A nanobody against an Asp23/Gls24 family protein

The target is an envelope stress response protein of the Asp23/Gls24 family from Pseudonocardiaceae, possibly a single domain of it. The site combines helices, strands and their connecting loops.

Target sequence: MPTTDRSPTEQLSEHIGDAVRGHPAVLRAHGGAFGEIASHLPGRQVTGVRVAEDGAVEIGVVALLDRPLPETAAELRDLVREAAGPVPVHITIAEVELPGDVQEDR

The binder is a 118-residue nanobody, numbered sequentially rather than by an antibody scheme.

Starting sequence: EVQLVESGGGLVQAGGSLRLSCAASGSISDIIKMRWYRQAPGKQRELVASINFDGYAYYVDSVKGRFTISRDNAENTLYLQMNSLKPEDTAVYYCWDLVRGGGYIAYWGQGTQVTVSS

The predicted pose of the binder on its target:
Amino acid sequence: MPTTDRSPTEQLSEHIGDAVRGHPAVLRAHGGAFGEIASHLPGRQVTGVRVAEDGAVEIGVVALLDRPLPETAAELRDLVREAAGPVPVHITIAEVELPGDVQEDR
Amino acid sequence: EVQLVESGGGLVQAGGSLRLSCAASGSISDIIKMRWYRQAPGKQRELVASINFDGYAYYVDSVKGRFTISRDNAENTLYLQMNSLKPEDTAVYYCWDLVRGGGYIAYWGQGTQVTVSS
Repeated sequence: MPTTDRSPTEQLSEHIGDAVRGHPAVLRAHGGAFGEIASHLPGRQVTGVRVAEDGAVEIGVVALLDRPLPETAAELRDLVREAAGPVPVHITIAEVELPGDVQEDR
Repeated sequence: EVQLVESGGGLVQAGGSLRLSCAASGSISDIIKMRWYRQAPGKQRELVASINFDGYAYYVDSVKGRFTISRDNAENTLYLQMNSLKPEDTAVYYCWDLVRGGGYIAYWGQGTQVTVSS
């Protein structure tokens, strides 16, 4: 039964990753400078989500800079807590893409 | 180049529902993120909801539980289902698509008016 290979923590890592990718400013997941922000599941990994042994969650992303980064970080922390409960959450915005590459034609 | 056309706006009584559509055409192969914004008279344009190409969505608090963003990938059409509408939802609604190419390029629709009467 392949679906029973996923522990509650593994399902949580996938759910967190999915929620984070939905955020308006998130362009993609980022595993940190050394690949350290990841969850390793049987046969795959969730890049940009790490659930520590103490329950703390680390998130790595590449963000579009069309809003202040502190607001993006706060919104991401809220998303993670909705998925994972009231745990410590650490957001790493590893790279940003500038609004100058964004075309606005009205 | 991408062109976005909104439709489905109109006048509705409070408590009612509307479904907005945003049809995308042109060079649409690398749309990676889509958003709905709204702008009420005298206010700044504000985010309403966002969805990535994988279908995972985000909502601002004021619309959670009432609005649903979705996309039909086969028809390249973004939707916003708006239920339990309130007069404060009155605004021009705009769709926004982000396209990845040599960089990130955003495209806006022309807007569709939503008016919610009490």

All structures and binding effects described here are computed, not measured. Each variant carries substitutions in the nanobody and is compared with the reference, the best design so far.

The first variant combines p.Lys33Thr, p.Asn52Ser and p.Tyr104Asp. Lys33 in CDR1 hydrogen-bonds to the target backbone at Arg21, His23 and Val26, Asn52 grazes target Arg21, and Tyr104 meets target Leu27, Arg28 and Glu97. Prediction places the variant far below the reference, with no reliable pose. Threonine probably cannot reach lysine's partners, although the substitutions are not separated.

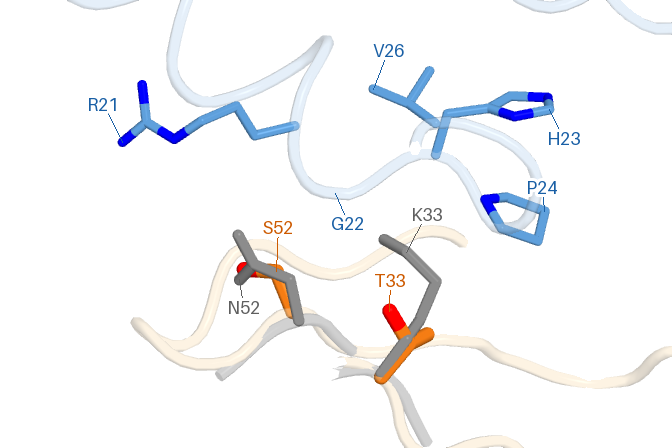
Substitutions p.Lys33Thr and p.Asn52Ser on the reference pose near target Arg21, His23 and Val26, with old side chains gray, new ones orange and target residues blue. These views use one predicted model apiece and draw its polar contacts as dashes; the text goes by what most predictions agree on, which may be fewer bonds.

In p.Trp96Lys, the residue replaced is a CDR3 tryptophan resting against target Leu64. Relative to the reference, the predicted interaction is much weaker. No dependable pose emerges, plausibly because a flexible, charged chain cannot replace a broad ring against leucine.

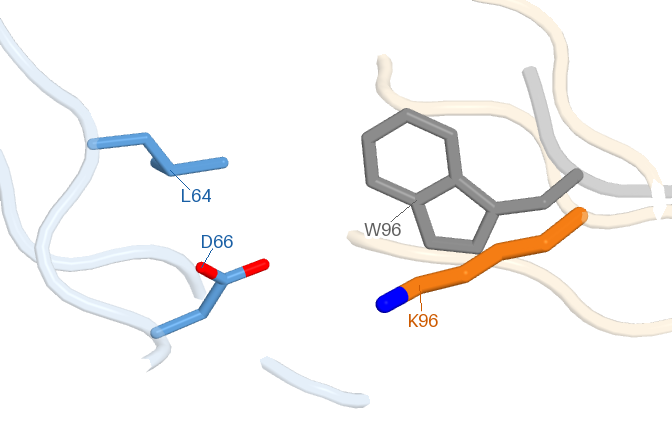
Substitution p.Trp96Lys near target Leu64 and Asp66.

Substitutions p.Asp54Pro, p.Leu98Pro and p.Ala106Tyr alter a salt bridge to target Arg21, packing on target Leu64 and a marginal contact with target Val102, respectively. The variant is expected to fall far short of the reference. Its placement is uncertain, and the prolines may distort CDR2 and CDR3.

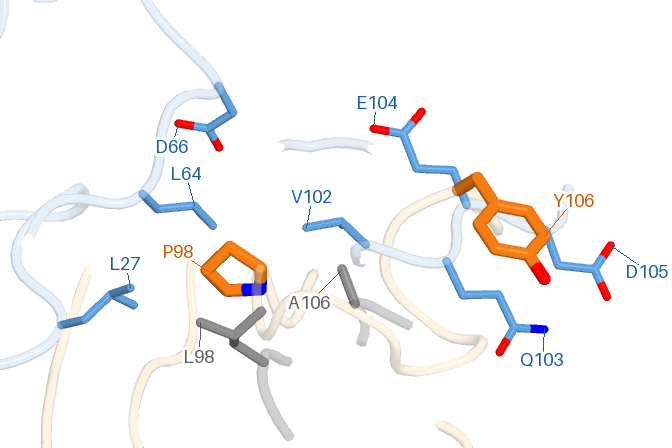
Substitutions p.Ala106Tyr and p.Leu98Pro on the reference pose near target Leu64 and Val102.

Next come p.Lys33Ile, p.Arg35Phe and p.Arg100Gln. Like Lys33, Arg35 hydrogen-bonds to target backbone, at Pro24, and it also pairs with target Asp66; Arg100 lies near the like-charged target Arg28. The set seems to hurt predicted binding badly, leaving no trustworthy pose. Losing both CDR1 donors probably outweighs any relief of repulsion.

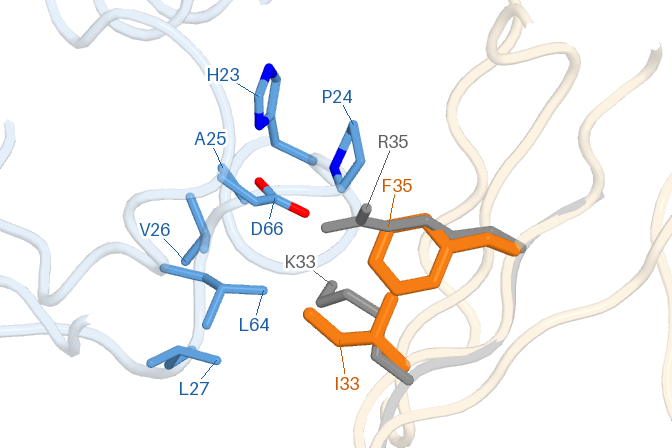
Substitutions p.Lys33Ile and p.Arg35Phe on the reference pose near target Pro24, Val26 and Asp66.

Another variant joins p.Asn52Lys and p.Arg100His to p.Tyr56Asp, which removes a CDR2 ring that packs against and hydrogen-bonds to target Asp18. Computation ranks it far below the reference and finds no settled pose. Repulsion may contribute, since Asp56 would face target Asp18 and Lys52 target Arg21.

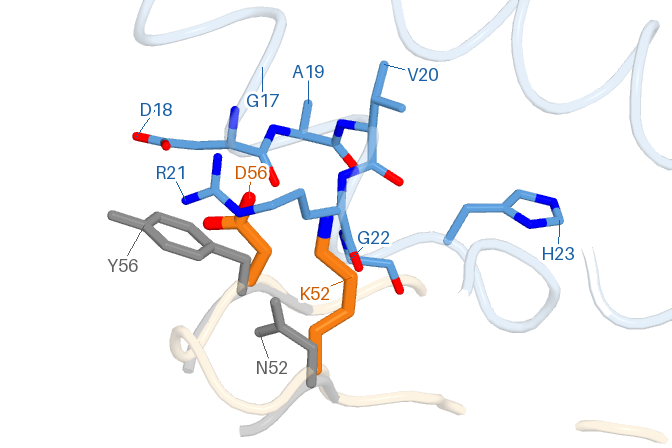
Substitutions p.Tyr56Asp and p.Asn52Lys on the reference pose near target Asp18 and Arg21.

Substitutions p.Tyr58Trp, p.Ile105Tyr and p.Ala106Arg replace a CDR2 ring lying on target His23, Pro24 and Leu79, and two CDR3 residues that only brush target Val102. The modelled interaction is stronger, and all three pass into a new reference. Trp58 keeps the same partners, while Tyr105 packs on target Gly100 and Val102. Arg106 lies against target Pro99, forms a backbone hydrogen bond with target Gly100 and makes a salt bridge to target Asp101. Fuller engagement of this acidic loop is a likely explanation, though no substitution can be credited alone.

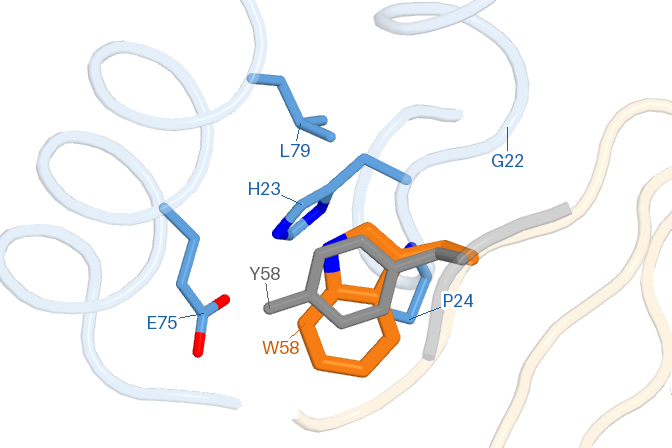
Substitution p.Tyr58Trp near target His23, Pro24, Glu75 and Leu79.

With p.Ser50Val, p.Leu98Ile and p.Tyr105Trp, the affected contacts are with target Pro24, Leu64 and the Gly100/Val102 pair, respectively. The variant is expected to bind far less well than the reference. No reliable pose is found; added branching or bulk may fit poorly, but the cause is unresolved.

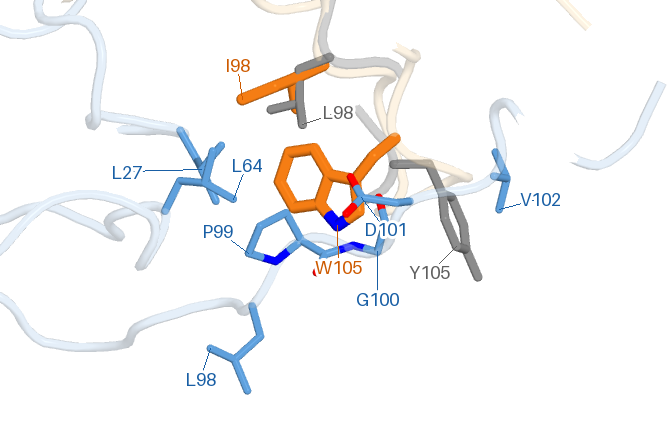
Substitutions p.Tyr105Trp and p.Leu98Ile on the reference pose near target Leu64, Gly100 and Val102.

Substitution p.Asp54Glu lengthens a CDR2 residue that, in the current reference, has lost its steady target contact. It seems to help predicted binding and is carried forward. Glu54 forms a salt bridge with target Arg21, presumably because the extra methylene brings its carboxylate within easier reach.

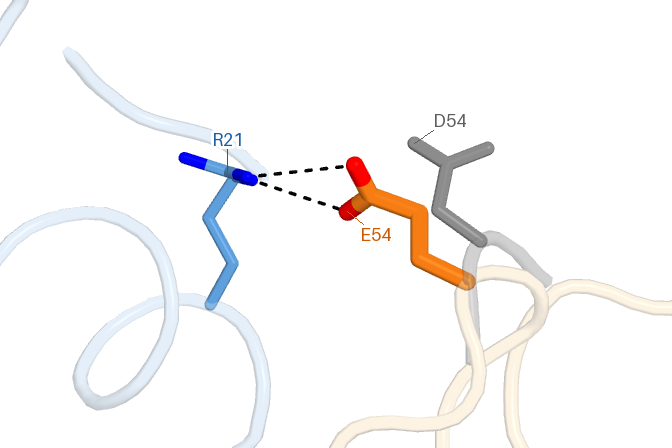
Substitution p.Asp54Glu beside target Arg21.

In p.Leu98Tyr, a polar ring replaces the leucine against target Leu64. Prediction places it far below the reference. Tyr98 packs on target Leu27 and hydrogen-bonds to target Arg28 and Glu97, but the pose shifts. Despite further new contacts, including one from binder Tyr37 to target Asp66, Arg35 loses its packing on target Pro24, Leu47 leaves target Arg67, and Tyr56 loses its bond to target Asp18. The larger ring apparently gains partners at the expense of the overall fit.

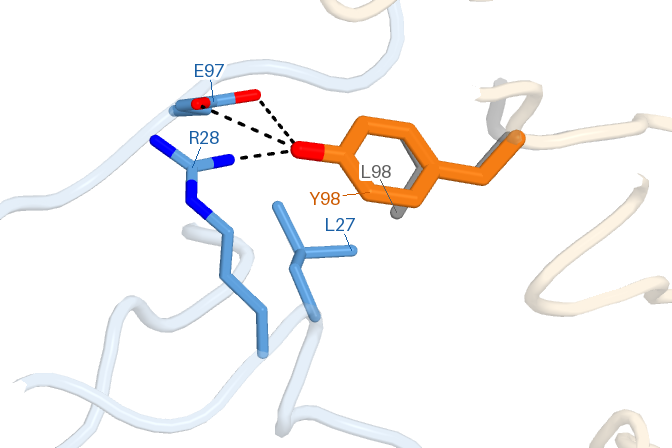
Substitution p.Leu98Tyr near target Leu27, Arg28 and Glu97, with the old binder laid onto the new pose.

Substitution p.Tyr107Phe removes the hydroxyl from a CDR3 ring touching target Val102. The predicted interaction is neither appreciably stronger nor weaker, and the reference stands. Phe107 keeps the contact, suggesting that the ring suffices.

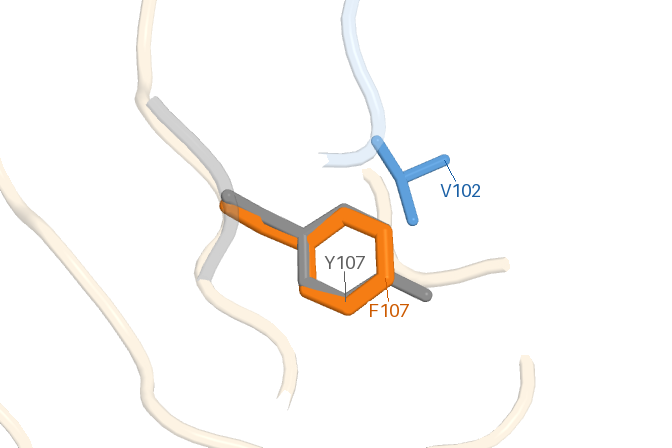
Substitution p.Tyr107Phe beside target Val102.

Substitutions p.Leu98Gln, p.Tyr104Phe and p.Tyr105Trp change CDR3 residues touching target Leu64, the Leu27/Arg28/Glu97 patch, and Gly100 and Val102. The variant is expected to fall well short of the reference, and its pose is undetermined. Phenylalanine lacks the hydroxyl that probably bonds to target Arg28, but the other changes could matter as much.

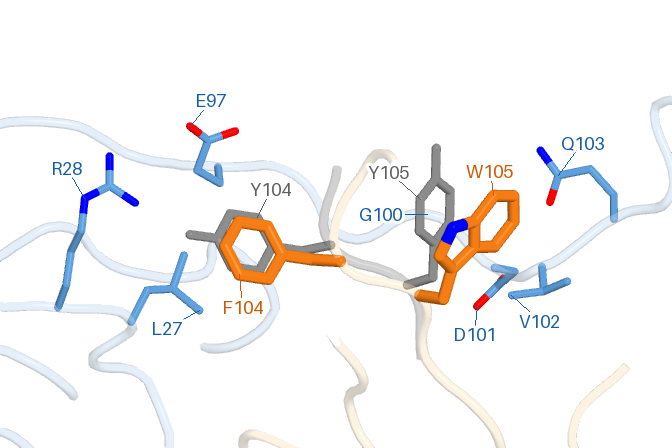
Substitutions p.Tyr104Phe and p.Tyr105Trp on the reference pose near target Arg28, Glu97 and Val102.

Substitution p.Ser29Gly affects a CDR1 residue without a stable target partner. It seems not to matter for predicted binding and is not kept. Glycine likewise makes no lasting contact, consistent with a position outside the interface.

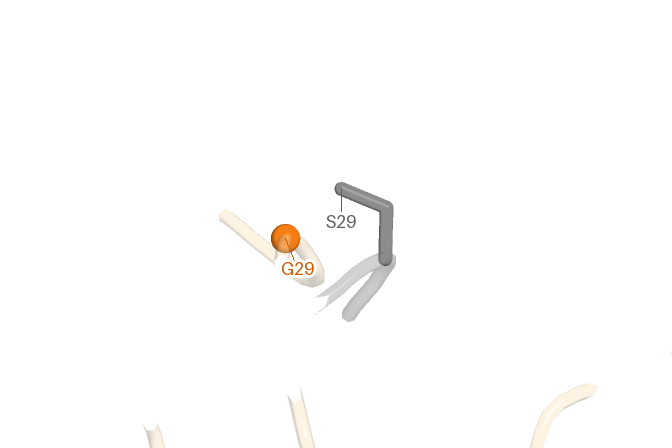
Substitution p.Ser29Gly, with no target residue close enough to draw.

In p.Ile32Leu, p.Ser50Gly and p.Tyr104Leu, the old residues respectively skim target Leu27, pack on target Pro24, and span target Leu27, Arg28 and Glu97 while bonding to target Gly100 through the backbone. Computation puts the variant far below the reference. Leu32 has no steady partner, Gly50 scarcely reaches target Pro24, and Leu104 only grazes target Arg28. Binder Arg106 also loses its backbone bond and Tyr107 its packing, suggesting that Tyr104 helps seat its neighbours, though it is not tested alone.

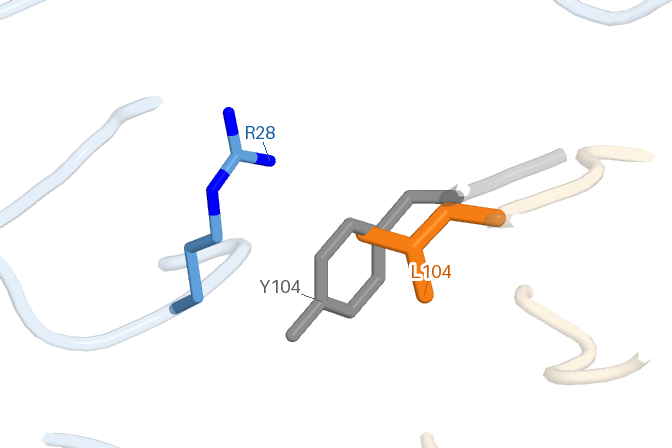
Substitution p.Tyr104Leu near target Arg28, with the old binder laid onto the new pose.

Substitutions p.Ser50Thr, p.Tyr56His and p.Leu98Lys alter the contacts with target Pro24, Asp18 and Leu64, respectively. The modelled interaction is much weaker than that of the reference, with no credible pose. A charge beside target Leu64 is one possible cause.

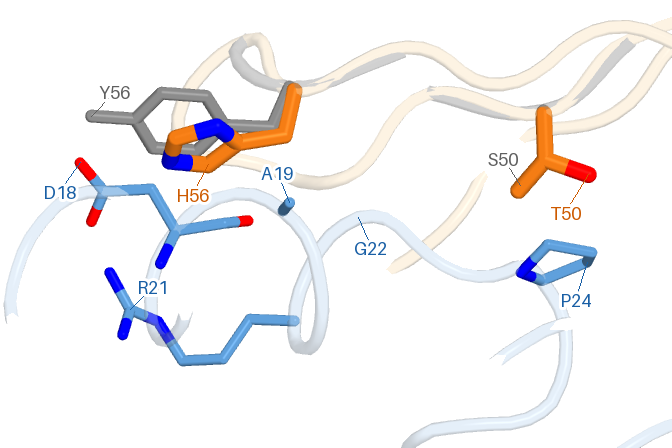
Substitutions p.Tyr56His and p.Ser50Thr on the reference pose near target Asp18 and Pro24.

Substitutions p.Lys33Asn, p.Tyr56Ala and p.Trp58Thr shorten the lysine that bonds to target backbone and remove the rings on target Asp18 and on target His23, Pro24, Glu75 and Leu79. The variant is expected to trail the reference by a wide margin. No firm pose remains, probably because so much reach and packing surface disappear together.

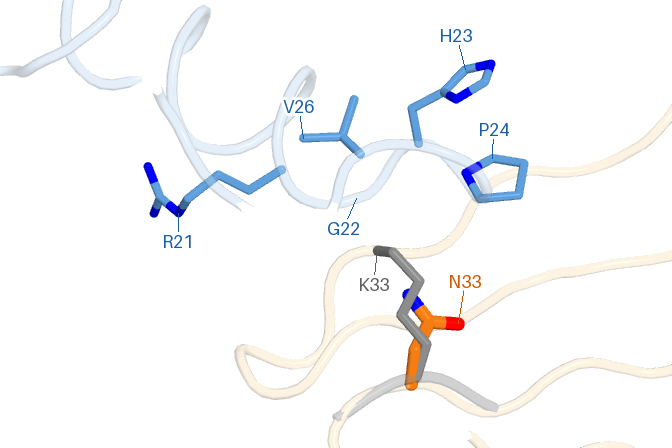
Substitution p.Lys33Asn on the reference pose near target Arg21, His23 and Val26.

Substitutions p.Ser29Gly and p.Asp30Ser, at positions without steady contacts, accompany p.Tyr105Arg, which replaces the ring on target Gly100 and Val102. Together they seem to leave predicted binding about unchanged, and none is kept. The CDR1 pair still lacks partners, while binder Arg105 forms a salt bridge with target Asp105, perhaps offsetting the lost packing.

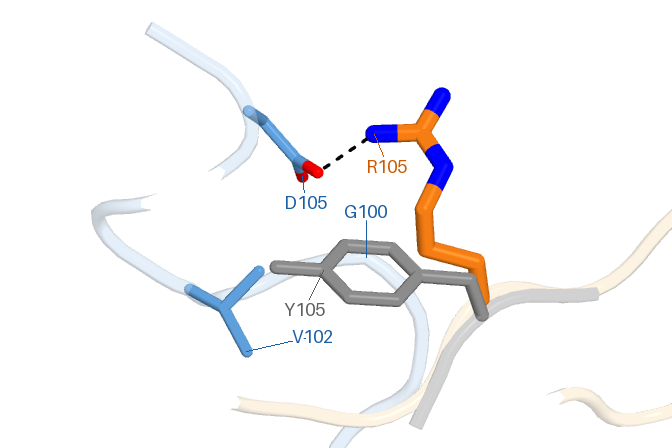
Substitution p.Tyr105Arg near target Gly100, Val102 and Asp105.

Substitution p.Gly102Arg adds a side chain at a CDR3 position with no regular target contact. Prediction places it about level with the reference, which is retained. The arginine finds no steady partner either, which probably explains the result.

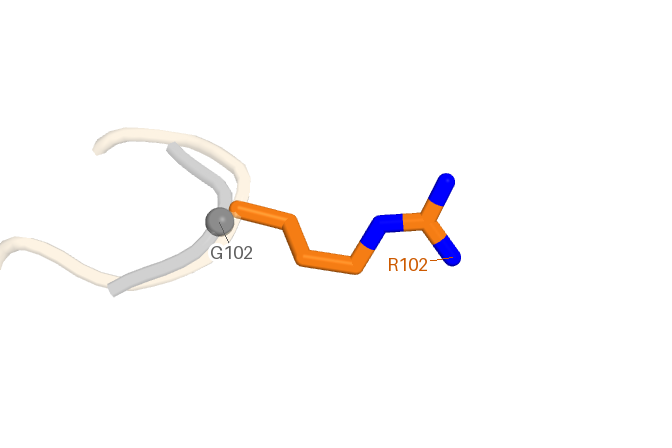
Substitution p.Gly102Arg, with no target residue close enough to draw.

The best design therefore carries p.Asp54Glu, p.Tyr58Trp, p.Ile105Tyr and p.Ala106Arg. It is predicted to bind better than the starting nanobody, with a confidently modelled interface.

Final sequence: EVQLVESGGGLVQAGGSLRLSCAASGSISDIIKMRWYRQAPGKQRELVASINFEGYAWYVDSVKGRFTISRDNAENTLYLQMNSLKPEDTAVYYCWDLVRGGGYYRYWGQGTQVTVSS

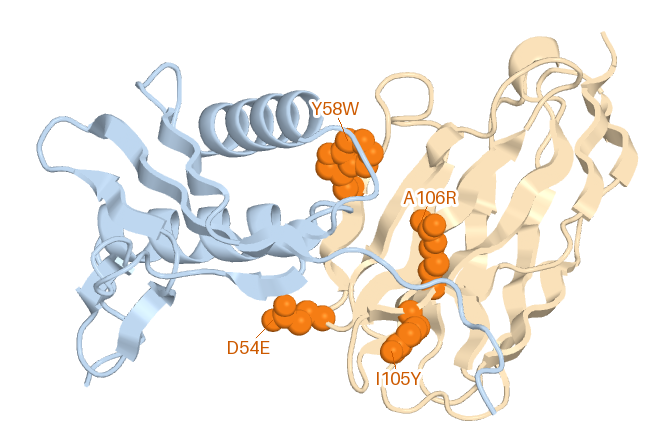
The final complex, with the target pale blue, the binder pale orange and side chains differing from the start as orange spheres.

The predictions favor a binder that surrounds target Pro24 with long, positive donors at positions 33 and 35, a small serine at 50 and an aromatic ring at 58. Along the neighbouring target helix, they favor tyrosine at 56 against Asp18 and glutamate at 54 reaching Arg21. Target Leu64 is best served by binder Trp96 and Leu98, and the target's Leu27/Arg28/Glu97 patch by binder Tyr104. The target's C-terminal loop suits arginine at 106, tyrosine or arginine at 105, and tyrosine or phenylalanine at 107, while binder positions 29, 30 and 102 appear tolerant.

The clearest changes to avoid are lysine at 96 and tyrosine at 98, each tested alone. Every variant altering positions 33, 35, 50, 56 or 104 also fares far worse, but always with other substitutions, so the case for preserving those residues rests partly on their modelled contacts.